Q: The target is a DUF2513 domain-containing protein from Macrococcus.

Target sequence: MELNRELLIFILQTINLHQSNQLSLEQLKTLTVNQFSNVSEELFISHFNHLSDKCYLTYHNTLEGNDRYIYDLGLTFYGATALRQHISNRQFK

Starting minibinder: SEEEEEEFLESAVRKFKRAKERLSKKPGLYTELFIAVAPGSRAVIVITATEDGKLLFELAEEKPSSEEAKKRLKKLKEILKEILK

Co-folded model of the target and the binder:
């Protein structure tokens, strides 16, 4: 799966803006598809998982039967640092 | 660094307290708390609400493990035990 930098940055920015309001994964998905007309659920999830695997994200994952509920999304220290570096590079280019 | 460790502990405690609040209303459920403990290292803490209304926690994953990560997790566990008293 090829990664889209703009999508990764948008996800980080959106979590950063909403993390004090206990943002859920479903809310993040909705905001993301509203911003990107060609983002499938599979592409969104793959990018979310990439950021989680980088240890940029913190959240709760509650399992109810076969359903997964991810909520209270936030950036870790490392995710916030990565976002700041991305914004700084963009401003100079 | 001391600032990085303090931010880790404060963030993890805040997340834990939010999970505690949510689970106190839903006995028999559990949640997995994903946190970063060091550069490129995460932990998963399982928080369980027992039928009698008590909360338990355990470390389910630490990946990759490091001496710094273990030290930070030990401090966190001590804090979480105090919160649950």
């Amino acid at each position: 799966m090829e990664l889209n930098r703009e999508l990764l940055i948008f996800i980080l920015q959106t979590i950063n803006l909403h993390q004090s309001n206990q943002l859920s994964l479903e809310q993040l998905k909705t905001l993301t598809v509203n911003q990107f007309s060609n983002v499938s659920e599979e592409l969104f999830i793959s990018h979310f998982n990439h950021l989680s695997d980088k240890c940029y994200l913190t959240y709760h994952n509650t399992l109810e039967g076969n359903d997964r509920y991810i909520y209270d999304l936030g950036l870790t220290f490392y995710g916030a640092t990565a976002l700041r570096q991305h914004i700084s590079n963009r401003q100079f280019k | 660094s001391e600032e990085e460790e303090e931010e880790f502990l404060e963030s993890a405690v805040r997340k834990f307290k939010r999970a505690k609040e949510r689970l106190s209303k839903k006995p028999g459920l559990y949640t997995e708390l994903f946190i970063a403990v060091a550069p490129g290292s995460r932990a998963v803490i399982v928080i369980t609400a027992t039928e009698d209304g008590k909360l338990l926690f355990e470390l389910a994953e630490e990946k990759p493990s490091s001496e710094e990560a273990k030290k930070r997790l030990k401090k966190l566990k001590e804090i979480l035990k105090e919160i649950l008293k």

A: All structures and binding effects here are computed, so they are informed guesses rather than measurements.

Q: Are the binder swaps E7A and L29R likely to hurt the interaction? Glu7, in the first helix, rests against target Phe77, and Leu29, in the first strand, against target Glu64.

A: No, they should help, and this variant becomes the running best. Ala7 still touches Phe77, while Arg29 forms a salt bridge with Glu64. Pairing opposite charges may contribute, though neither swap appears alone.

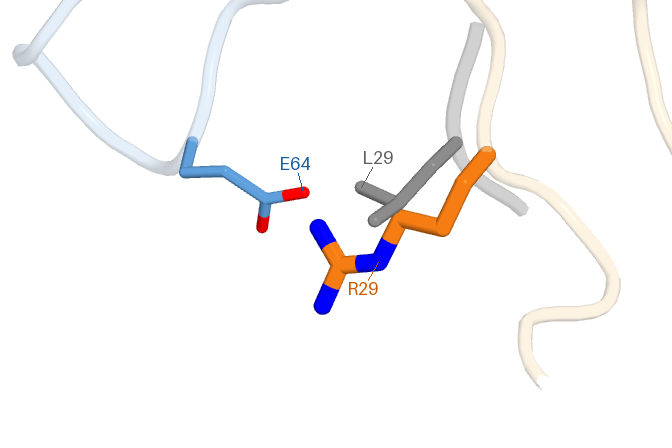
L29R beside target Glu64, with the old side chain gray, the new one orange and target residues blue. Each close-up shows one of several predicted models, with close polar atoms joined by dashes; the text counts only contacts that most of the models share.

Q: Would I regret ordering E4A with R18Q? In the first helix, Glu4 touches target Phe77 and Tyr78. Arg18 salt-bridges to target Asp72, touches Gln22 and hydrogen-bonds to the backbone of Gln19 and Ser20.

A: Probably; predicted binding is far worse. The binder cannot be placed reliably, so its new contacts are unknown. Alanine's short reach or glutamine's lack of charge could be responsible.

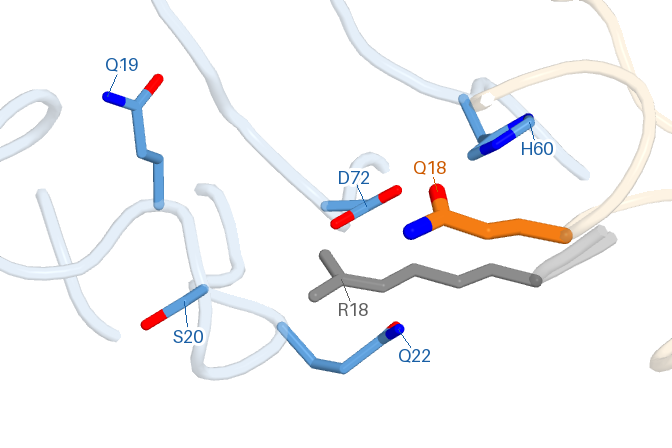
R18Q with target Gln19, Ser20, Gln22, His60 and Asp72.

Q: Would E4M with A38L outcompete the running best? Glu4 lies against target Phe77 and Tyr78, and Ala38, in the first strand, just grazes Tyr78.

A: No, plausibly it would lose. Met4 keeps Phe77 but lets go of Tyr78, and Leu38 gets no better hold than alanine. The added hydrophobic bulk seems to find little to cover.

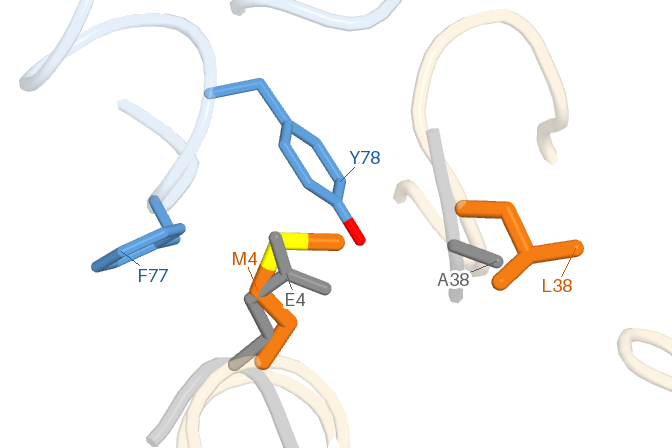
E4M and A38L with target Phe77 and Tyr78.

Q: Are R22I and A38D likely to hurt? Arg22, in the first helix, leans on target Tyr71, and Ala38 skims target Tyr78.

A: Yes, they likely do. Ile22 still meets Tyr71, and Asp38 only brushes target Cys55 and Tyr78. Despite new contacts from binder Glu4 and Arg18, losing arginine's polar reach or adding an unpaired charge may be costly.

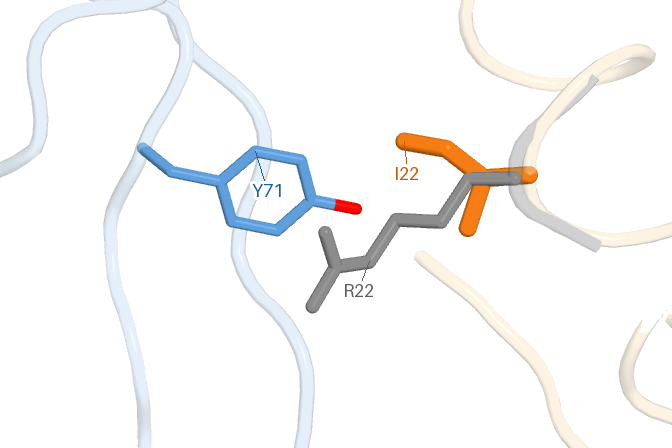
R22I beside target Tyr71.

Q: Would I regret A7E with F34I? Ala7 touches target Phe77. Phe34, in the first strand, rests on target Tyr59 and Asn61, and its backbone hydrogen-bonds to Thr58 and Tyr59.

A: Not really; predicted binding is about unchanged, and the running best stays. Glu7 touches Phe77 too. Ile34 loses Asn61 but retains the Tyr59 contact and the backbone bonds, which may matter more than the ring.

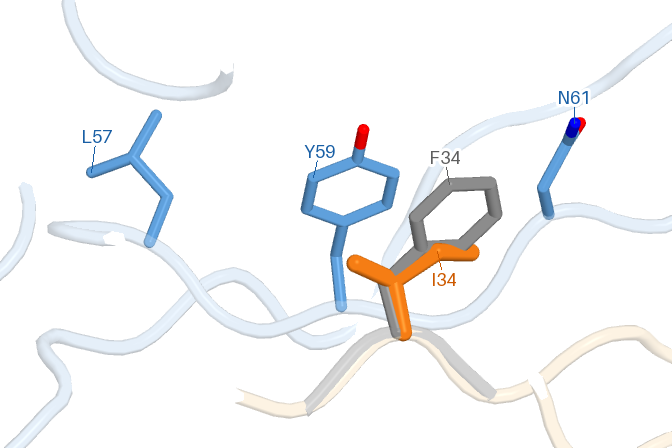
F34I with target Leu57, Tyr59 and Asn61.

Q: Would E4F with E32K beat the running best? Glu4 contacts target Phe77 and Tyr78. Glu32, in the first strand, touches target Asn61, pairs backbones with it and salt-bridges to target Arg68.

A: No, it is expected to lose. Phe4 reaches only Phe77. Lys32 keeps the backbone bond but puts a positive charge near Arg68, plausibly turning attraction into repulsion. Either swap could be at fault.

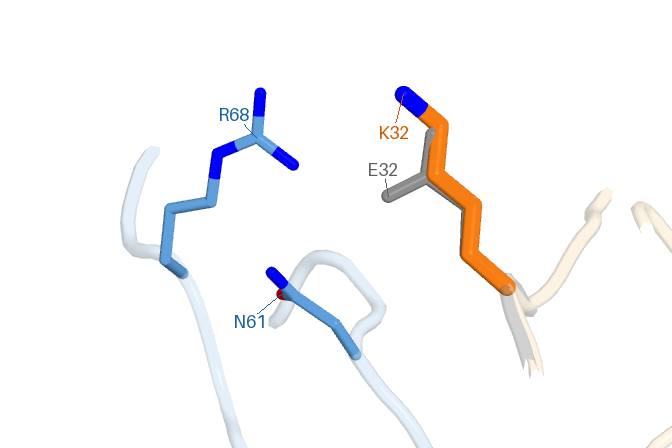
E32K with target Asn61 and Arg68.

Q: Is F34K alone likely to hurt? Phe34 has those backbone bonds to target Thr58 and Tyr59, with its ring against Tyr59 and Asn61.

A: No, the interaction probably stays about the same, so the swap is not kept. Lys34 loses Asn61 but holds the backbone bonds and lies against Tyr59, where its long hydrocarbon stem may stand in for the ring.

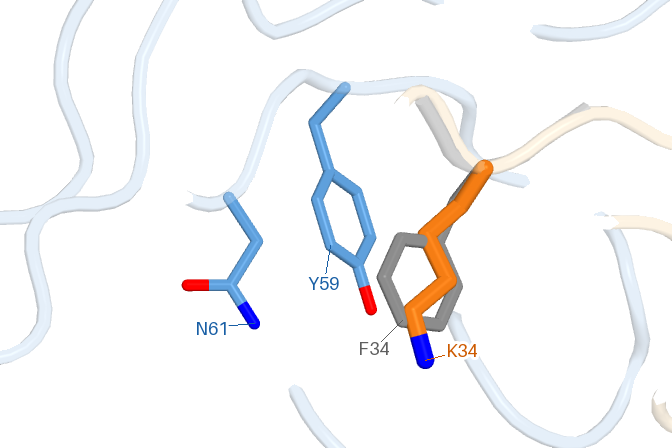
F34K with target Tyr59 and Asn61.

Q: Is T31V something I'd regret? Thr31, in the first strand, hydrogen-bonds to target Tyr71.

A: No, it improves predicted binding and becomes the running best. Val31 trades that bond for contact with target His60, and binder Tyr30 settles against target Leu63. Valine has threonine's shape with a methyl replacing the hydroxyl, so this spot seems to prefer a nonpolar group. The salt bridge from binder Arg29 to target Glu64 disappears, suggesting it is dispensable.

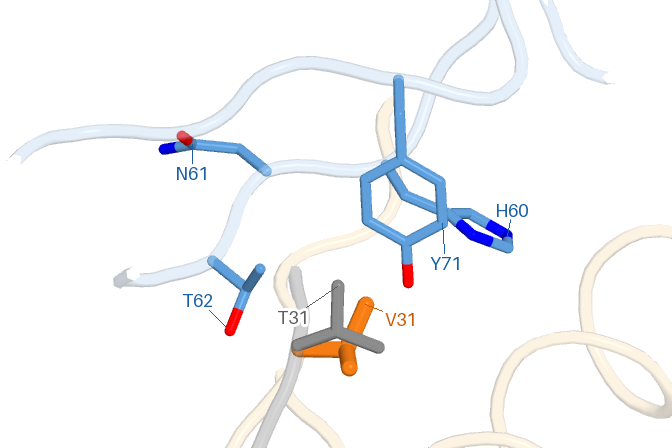
T31V with target His60, Asn61, Thr62 and Tyr71.

Q: Would S11Q with F34W outcompete the running best? Ser11, in the first helix, hardly reaches target Thr58, while Phe34 lies along target Tyr59 and Asn61.

A: Yes, plausibly it would, and both swaps carry forward. Gln11 rests against Thr58 and hydrogen-bonds to the backbone of target Leu75. Trp34 keeps the backbone bonds and Tyr59 contact. Elsewhere, binder Ile35 meets Thr58 and Arg22 bonds to target Tyr71. Glutamine's extra reach may help, but the credit cannot be divided.

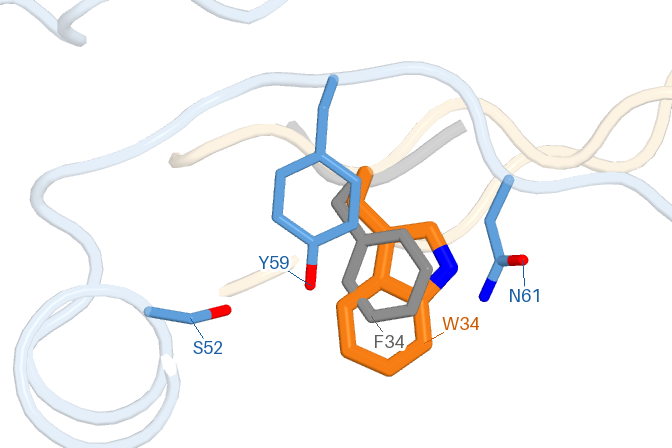
F34W with target Ser52, Tyr59 and Asn61.

Q: Are A19L and Y30R likely to hurt? Ala19, in the first helix, grazes target His60. Tyr30, in the first strand, lies against target Leu63 and bonds through its backbone to Thr62.

A: Yes, likely by a lot. Leu19 gains contact with His60, but Arg30 loses Leu63 and the backbone bond. Binder Arg22 also loses its hold on target Glu64, Tyr69 and Tyr71. Removing the ring, or crowding from leucine, may dislodge this end of the interface.

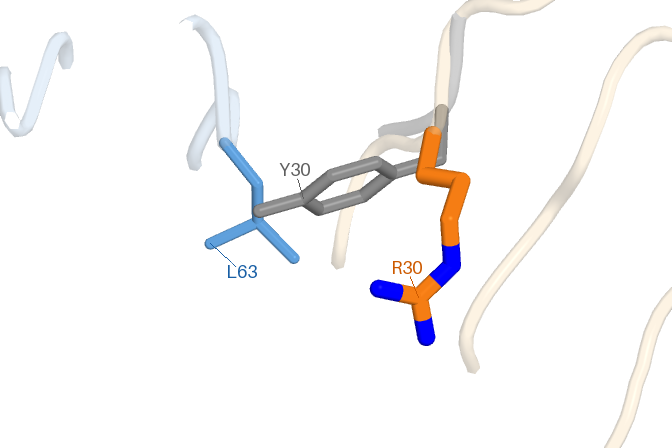
Y30R beside target Leu63.

Q: Would I regret E32Q with W34N? Glu32 sits against target Asn61 and Trp34 against target Tyr59, each also pairing backbones with its partner.

A: Probably; predicted binding gets worse. Those contacts survive, and Asn34 even adds a hydrogen bond to Tyr59, so the contacts do not explain the drop. A smaller, more polar residue at 34 or the lost charge at 32 might.

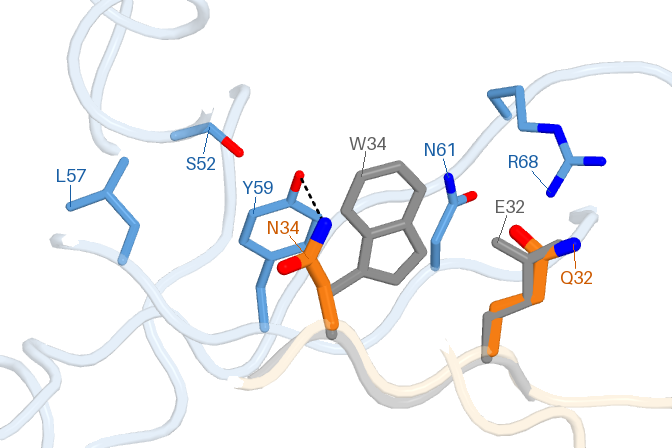
W34N and E32Q with target Ser52, Leu57, Tyr59, Asn61 and Arg68.

Q: Would Q11K with Y30R beat the running best? Gln11 touches target Thr58 and bonds to Leu75's backbone, while Tyr30 contacts target Leu63 and Thr62.

A: No, it is predicted to lose heavily. Lys11 keeps the Leu75 bond but leaves Thr58. Arg30 retains its backbone bond to Thr62, yet loses Leu63 and sits near the like charge of target Arg68. Both Y30R variants fare badly, which casts suspicion on that swap without isolating it.

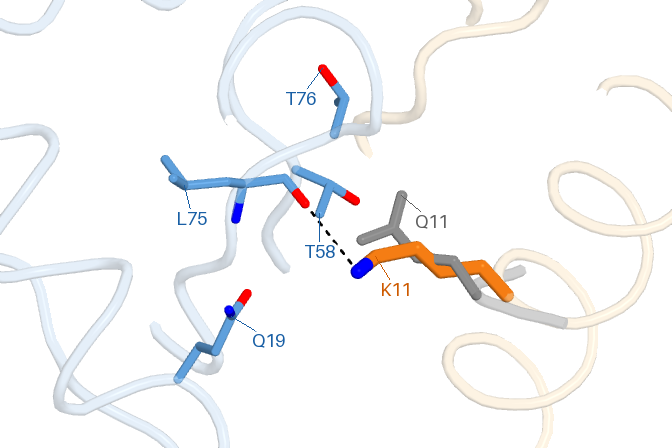
Q11K with target Gln19, Thr58, Leu75 and Thr76.

Q: Is I35L likely to hurt? Ile35, in the first strand, rests against target Thr58.

A: No, binding probably stays about level, and Ile35 remains. Leu35 only skims Thr58, while binder Lys15 gains contact with target Tyr59 and His60. Either these shifts balance or the Thr58 contact counts for little.

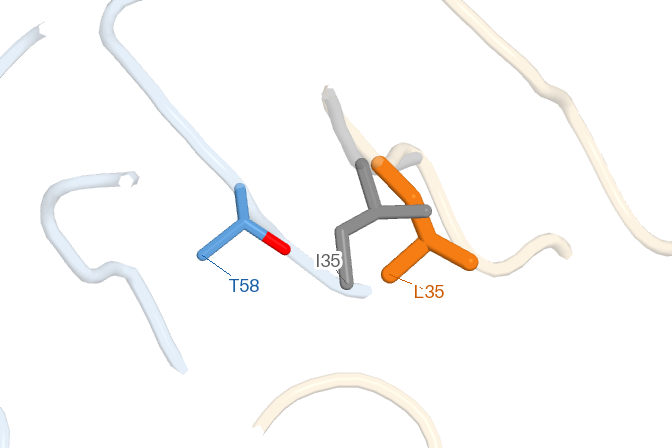
I35L beside target Thr58.

Q: Would I regret E32R with R72Y? Glu32 touches target Asn61 and pairs backbones with it. Binder Arg72, in the second helix, just brushes target Tyr78.

A: Probably; predicted binding falls sharply. Arg32 keeps the Asn61 contacts, and Tyr72 finds no lasting partner. Binder Arg22, Ile35 and Ala36 lose contact with target Tyr69, Thr58 and Cys55, respectively. Every variant removing the negative charge at 32 does worse, hinting that it matters, though each carries another swap.

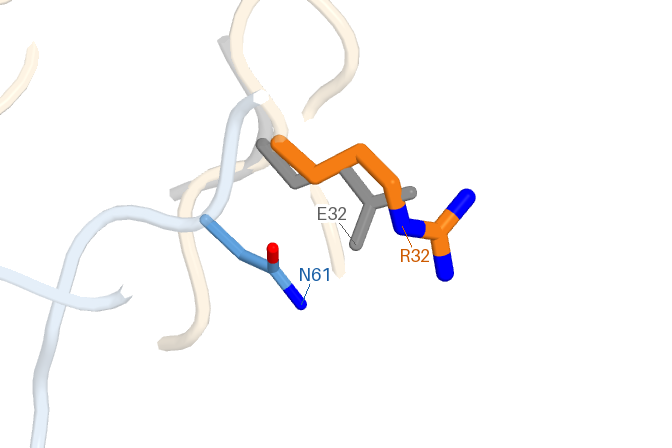
E32R beside target Asn61.

Q: Would Y30L with V37I outcompete the running best? Tyr30 contacts target Leu63 and Thr62, and Val37, in the first strand, grazes target Tyr78.

A: No, plausibly it would lose by a wide margin. Ile37 still only grazes Tyr78, while Leu30 gives up Leu63 and the backbone bond to Thr62. With leucine and arginine both losing Leu63, tyrosine's broad ring may be what suits this spot, though V37I could contribute.

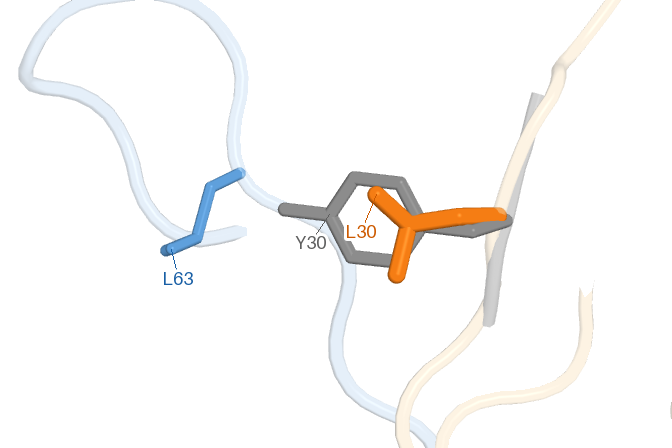
Y30L beside target Leu63.

Q: Is L33K likely to hurt? Leu33, in the first strand, sits against target His60.

A: Yes, likely severely. Lys33 makes only glancing contact with target Tyr59, His60 and Asn61. Binder Tyr30 loses target Thr62 and Leu63, and Arg22 loses Tyr69. Charge is probably hard to accommodate in this nonpolar contact, and the disturbance seems to spread along the strand.

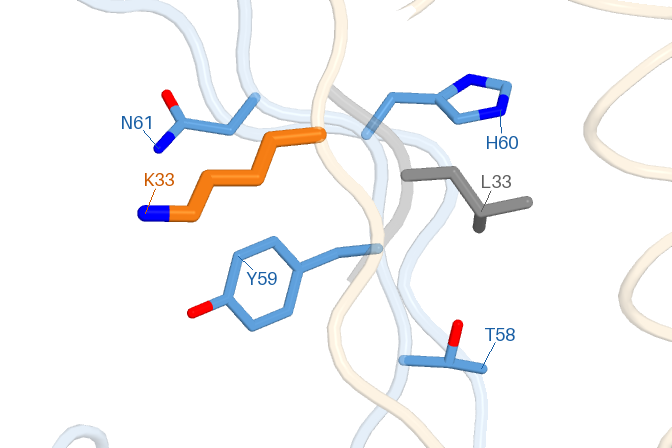
L33K with target Thr58, Tyr59, His60 and Asn61.

Q: Which design comes out best overall?

A: The one carrying E7A, S11Q, L29R, T31V and F34W. It is predicted to bind far better than the start, with a confidently modelled interface.

Final sequence: SEEEEEAFLEQAVRKFKRAKERLSKKPGRYVELWIAVAPGSRAVIVITATEDGKLLFELAEEKPSSEEAKKRLKKLKEILKEILK

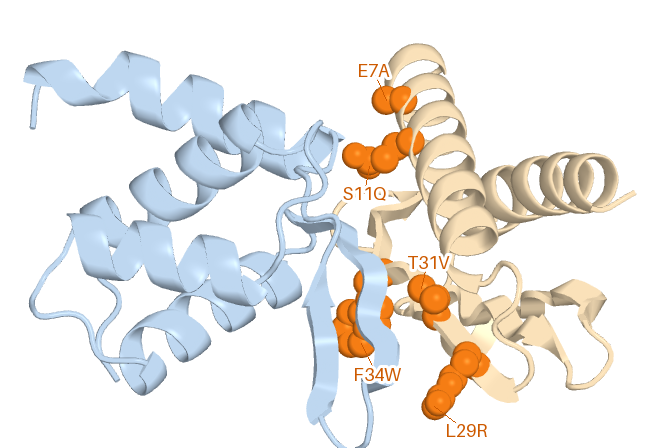
The final complex, with the target pale blue, the binder pale orange and side chains that differ from the start as orange spheres.

Q: What does this target want from a binder?

A: The predictions favor a strand that pairs with the target's own, through backbone bonds from binder positions 30, 32 and 34 to target Thr62, Asn61, Tyr59 and Thr58. The clearest side-chain preferences, each from a single swap, are nonpolar Val31 and Leu33 against target His60. Tyrosine at 30 against target Leu63 and glutamate at 32 also look favorable, on evidence from paired swaps. Position 34 accepts several large or hydrophobic side chains against target Tyr59, and 35 takes isoleucine or leucine.

Alongside, the modelled binder helix supplies long polar side chains: Gln11 reaching target Thr58 and Leu75, Lys15 and Arg18 pairing with target Asp72, and Arg22 meeting target Glu64, Tyr69 and Tyr71. The target's aromatic patch at Phe77 and Tyr78 is covered by binder Glu3, Glu4, Ala7, Ala36 and Pro39.

The predictions argue most directly against lysine at 33. More tentatively, they disfavor losing the ring at 30, placing positive charge at 30 or 32 near target Arg68, and replacing Glu4, Arg18 or Arg22. Larger side chains at 37 or 38 show no sign of a better grip.